Side-chain edits in a minibinder against an Acinetobacter DUF488 family protein

The target is a DUF488 family protein from Acinetobacter: MQIQIKRAYSPVTAEDGLRILVDRLWPRGIKKQDAKIDLWPKEITPSTVLRQSYHQDLIGWEEFRAKYLLELMQHPETLAELRRLGQQNNISLITAAKNTSQNHAVVLKHYLEHPEEENT

The starting binder is: SRRKRRRRRRLRKRVEKQIEAIDYIIFKLEEAGELKAAAAFEALLEFLQAFEEKVLEAEDAEKKKEEAEAQ

All structures and binding outcomes here come from computational prediction rather than measurement.

The first variant is E52→I, in the binder's second helix, where the glutamate forms a salt bridge with target R28. Compared with the starting design, the edit produces far looser predicted binding. The binder can no longer be placed reliably on the target, probably because a branched hydrocarbon cannot replace glutamate's polar interactions.

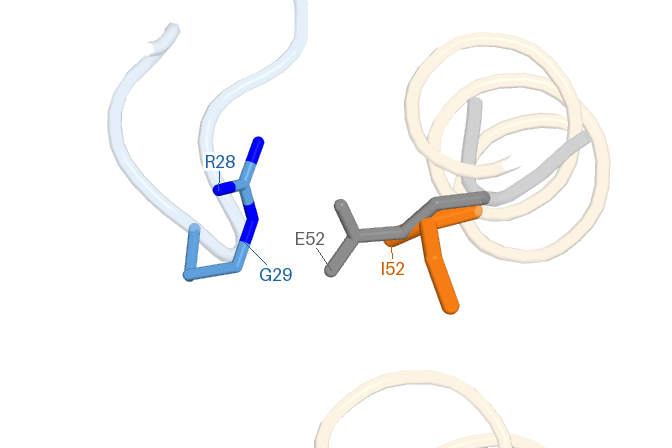
E52→I laid onto the starting pose near target R28 and G29, with the old side chain gray, the new one orange and target residues blue. Each close-up shows one of several predicted models, with close polar atoms joined by dashes; the description keeps to bonds found in a majority of the models.

I19→T changes a first-helix isoleucine that rests against target R28. On this prediction, the edit would make binding much weaker. No dependable complex emerges. Threonine is smaller and more polar, and likely covers the arginine's hydrocarbon stem less well.

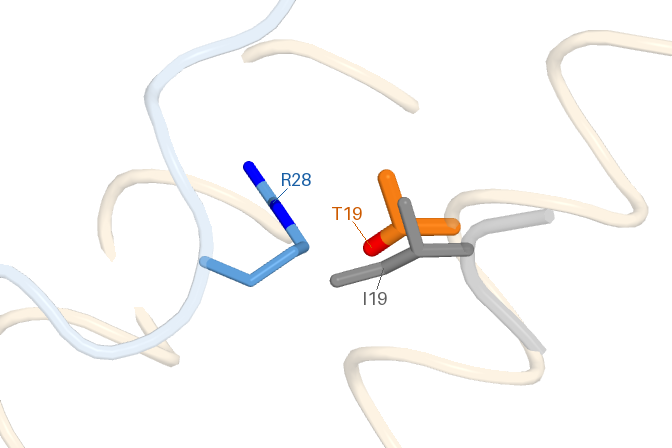
I19→T beside target R28.

F27→K replaces a first-helix ring that lies against target V49 and Q52. As a result, predicted affinity drops sharply. The binder's position becomes uncertain, which suggests that a flexible, charged chain is a poor substitute for a broad nonpolar face.

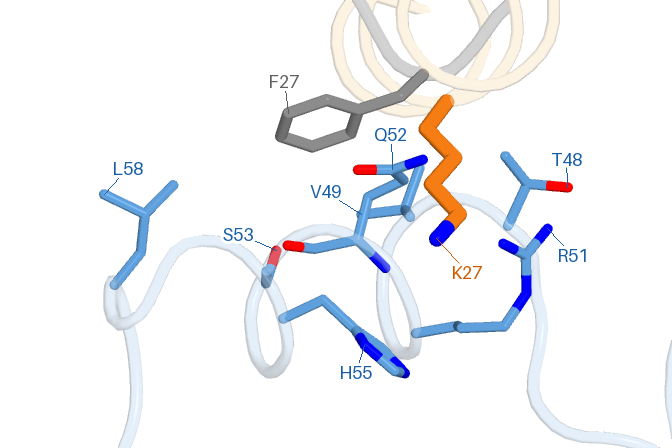
F27→K laid onto the starting pose, with nearby target residues including V49 and Q52.

E16→W alters a first-helix glutamate that leans on target R28. With tryptophan in place, the target is predicted to be engaged far better than by the starting design. W16 still meets R28, while binder Q49 gains contact with target W26, and binder E53 with target K31 and the backbone of K32. The indole plausibly offers the arginine a cation–π partner and steadies the neighbouring loop. This variant becomes the current lead, and W16 is carried forward.

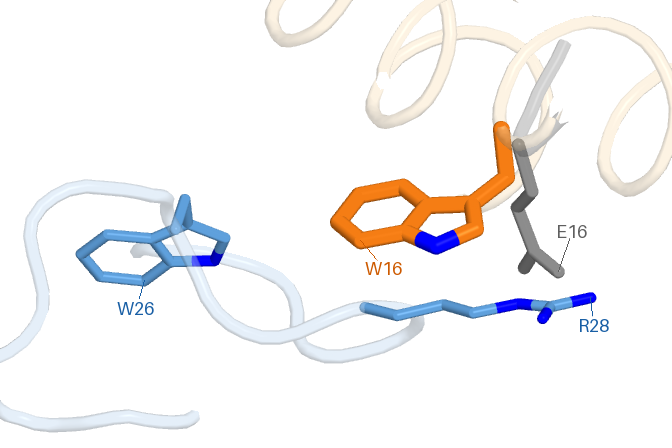
E16→W with target W26 and R28.

E42→F edits a second-helix glutamate that forms a salt bridge with target R24. In this variant, the modelled association is much weaker than in the current lead. Phenylalanine still touches R24, but apparently cannot make up for the lost charge pair. An aromatic ring beside an arginine is therefore no general recipe.

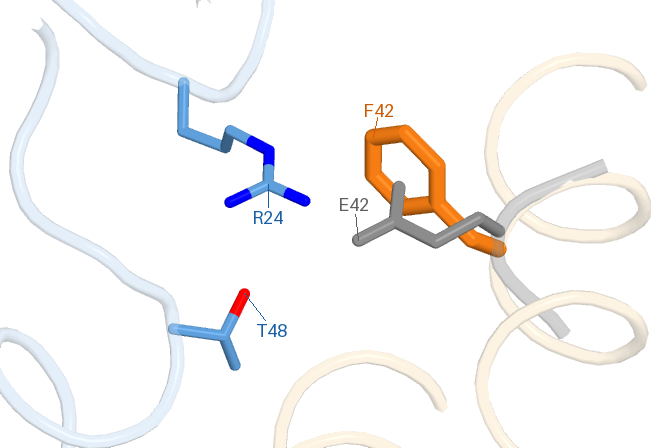
E42→F with target R24 and T48.

Y24→H swaps a first-helix tyrosine that sits against target Q56. When histidine is introduced, the predicted complex is weaker than the current lead's. H24 hydrogen-bonds to Q56, and binder Q49 picks up target L25. The larger ring's packing seems to be worth more than the new hydrogen bond.

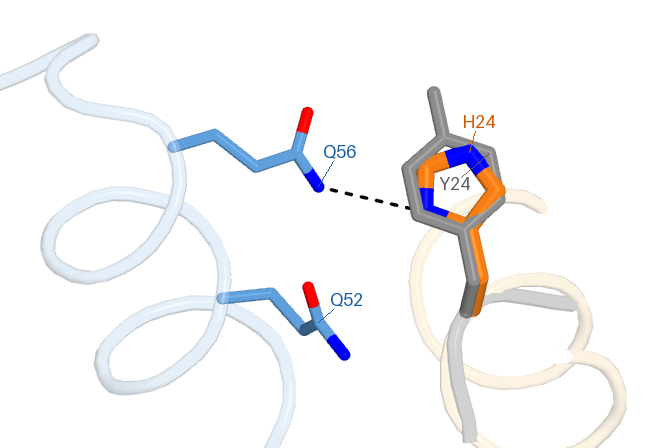
Y24→H with target Q52 and Q56.

I26→Y enlarges a first-helix residue in contact with target T48. Relative to the current lead, it produces far looser computed binding. The prediction settles on no reliable arrangement, perhaps because tyrosine is too bulky for the space that isoleucine fills.

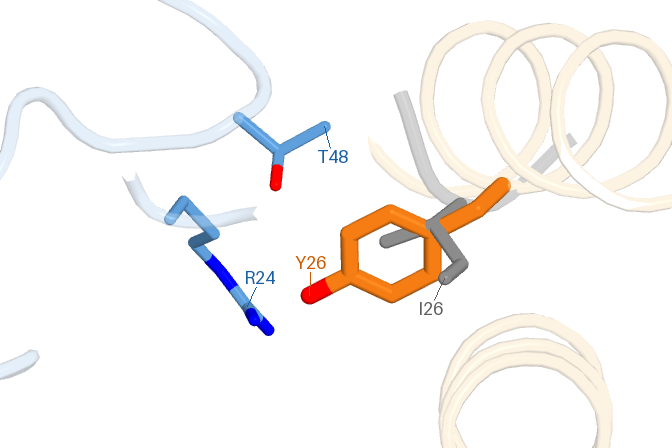
I26→Y with target R24 and T48.

W16→R exchanges the binder tryptophan lying against target R28. By this prediction, binding would be much weaker than in the current lead. R16 still touches R28 and hydrogen-bonds to the backbone of target W26, but the binder's Q49 and E53 contacts that arrived with tryptophan disappear. Like charges may repel here, and since glutamate also trails tryptophan, the ring itself probably matters.

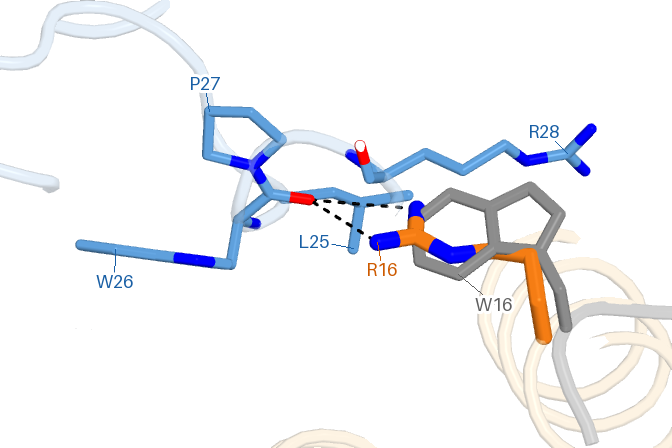
W16→R with target L25, W26, P27 and R28.

E52→G removes a binder side chain that, in the current lead, hydrogen-bonds to the backbone of target G29. Predicted affinity decreases as a result. Glycine makes no lasting contact, and the binder's Q49 and E53 contacts gained with W16 are lost, although E53 now pairs with target K32 and binder D60 rests on target K31. As with isoleucine, the missing polar link is a likely cause, and glycine may also loosen the helix.

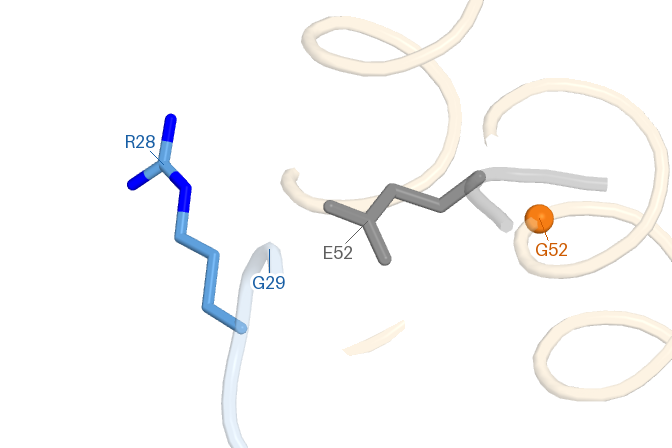
E52→G with target R28 and G29.

E57→D shortens a second-helix glutamate that touches target K31. With aspartate in place, the target is expected to be engaged about as well as by the current lead, which keeps E57. D57 forms a salt bridge with K31, but water may compete well enough to leave little net gain.

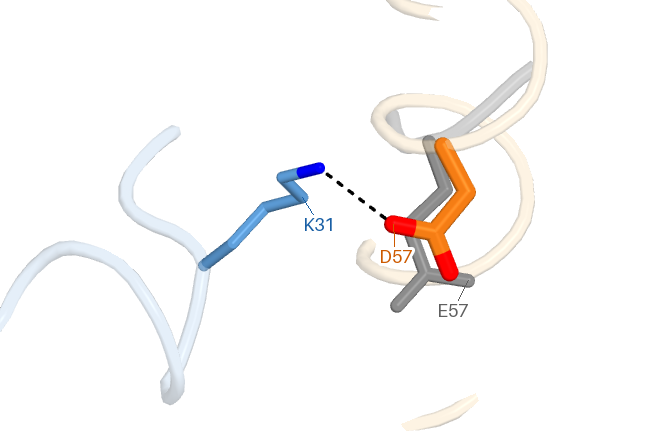
E57→D beside target K31.

L45→N changes a second-helix leucine nestled against target L25. In this variant, the computed hold on the target is far weaker than in the current lead. No trustworthy binding geometry is found. A polar amide presumably makes a poor partner for the target's leucine.

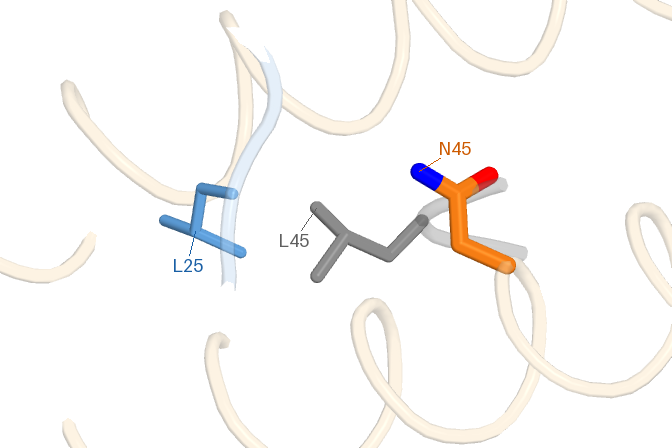
L45→N beside target L25.

L45→M puts methionine in place of that same binder leucine against target L25. When it is introduced, the modelled complex is weaker than the current lead's. M45 keeps the contact, though binder Q49 loses target W26. The penalty is smaller than with asparagine, suggesting that nonpolar character matters most and leucine's shape adds to it.

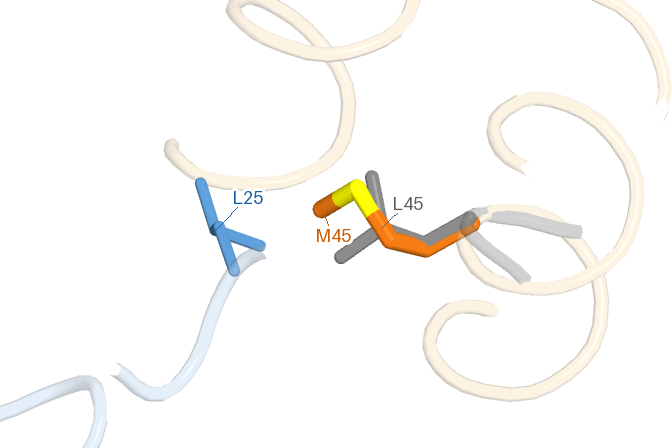
L45→M beside target L25.

Y24→D returns to the binder tyrosine that lies on target Q56. Compared with the current lead, it gives much looser predicted binding. D24 hydrogen-bonds to Q56, and binder F27 reaches target L58. The order of tyrosine, then histidine, then aspartate points to ring surface as the useful feature.

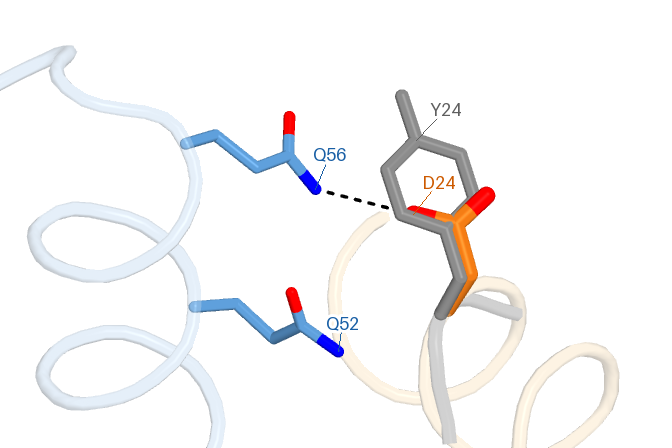
Y24→D with target Q52 and Q56.

E42→L replaces the binder glutamate paired with target R24. On this prediction, leucine would make binding far weaker than in the current lead. L42 has no stable contact, binder E46 loses its salt bridge with target K42, and binder Q49 and E53 come away from target W26 and K31, respectively. Together with the phenylalanine result, this implies that the negative charge is what counts.

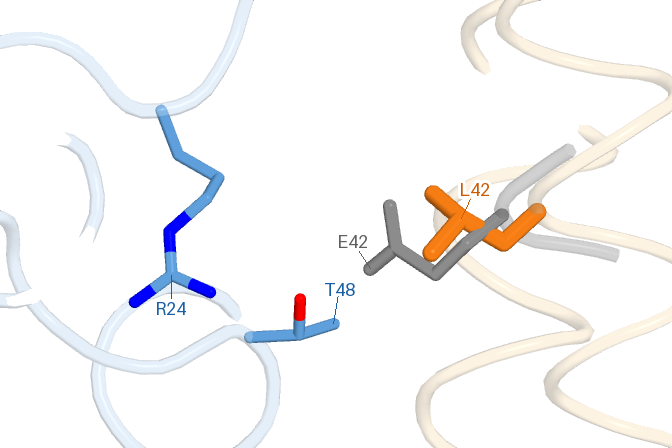
E42→L with target R24 and T48.

E57→N puts a neutral amide where the binder's glutamate meets target K31. Predicted affinity roughly holds, and the current lead is unchanged. N57 only grazes K31 and binder E53 loses its packing there, while binder E30 and Q49 gain contact with target V49 and L25, respectively. Position 57 appears to contribute little, charged or not.

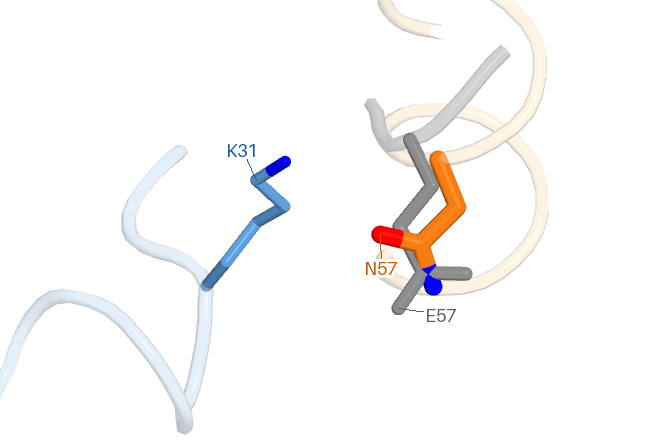
E57→N beside target K31.

F27→D substitutes aspartate for the binder ring covering target V49 and Q52. With it in place, the target is predicted to be engaged far worse than by the current lead. The binder finds no well-defined placement. Since both charges fare badly here, losing the nonpolar ring is the likely common cause.

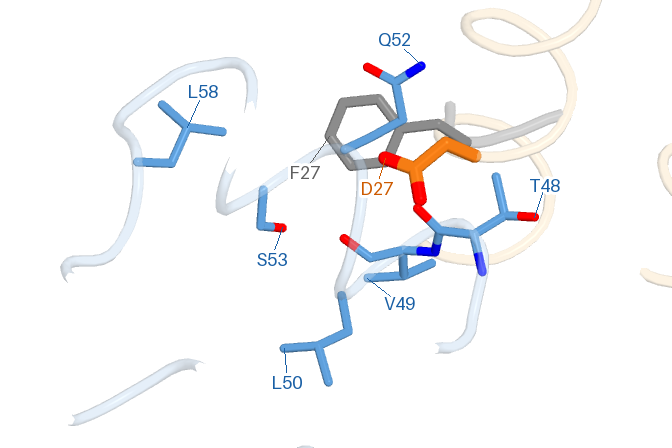
F27→D laid onto the current lead's pose, with nearby target residues including V49 and Q52.

E53→Q neutralizes a second-helix glutamate that lies against target K31 and K32 and hydrogen-bonds to the K32 backbone. In this variant, the predicted bond with the target is stronger than in the current lead. Q53 keeps those contacts and adds a hydrogen bond to the backbone of target I30. Binder Q49 shifts from target W26 to L25 and binder D60 settles against target K31, while binder L56 and E57 leave target I30 and K31, respectively. The gain probably arises because an amide can donate a hydrogen bond to a backbone carbonyl, which a carboxylate cannot. The edit is kept.

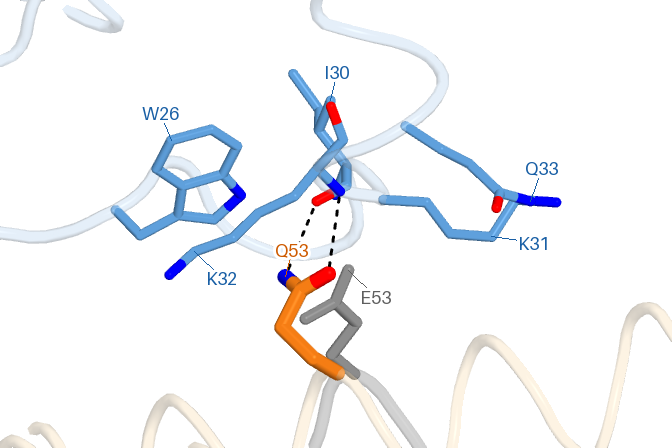
E53→Q with target residues including I30, K31 and K32.

The best design overall is E16→W + E53→Q, which has a confidently modelled interface and is predicted to bind far better than the start: SRRKRRRRRRLRKRVWKQIEAIDYIIFKLEEAGELKAAAAFEALLEFLQAFEQKVLEAEDAEKKKEEAEAQ

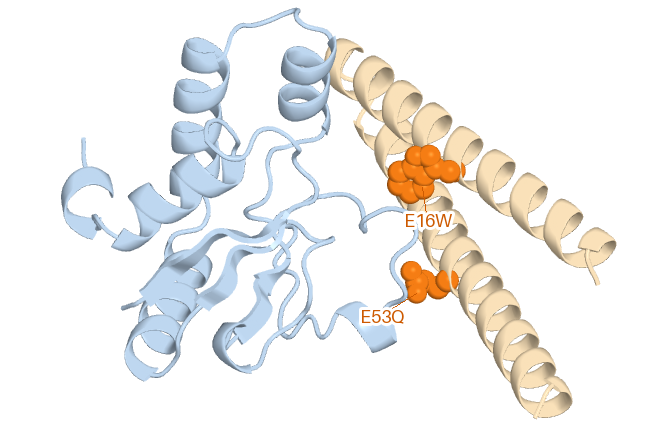
The final complex, with the target pale blue, the binder pale orange and the edited side chains W16 and Q53 as orange spheres.

On the binder's first helix, the predictions favor packing surface: tryptophan at 16 against target R28, isoleucine at 26 against target T48, and phenylalanine at 27 over target V49 and Q52. They also favor keeping binder I19 and Y24, although neither is among the final model's contacts. Binder D23 meets target L25, R51 and Q52, but no variant tests it.

On the second helix, they favor leucine at 45 against target L25, flanked by well-matched polar groups: glutamate at 42 for target R24, glutamate at 52 for the target's R28–G29 loop, and glutamine at 53 for the backbone of target I30 and K32. Binder position 57 tolerates either aspartate or asparagine. The predictions argue against putting polar or charged groups at the packing positions, enlarging position 26 to tyrosine, removing the acids at 42 and 52, and giving up a large ring for the sake of a hydrogen bond.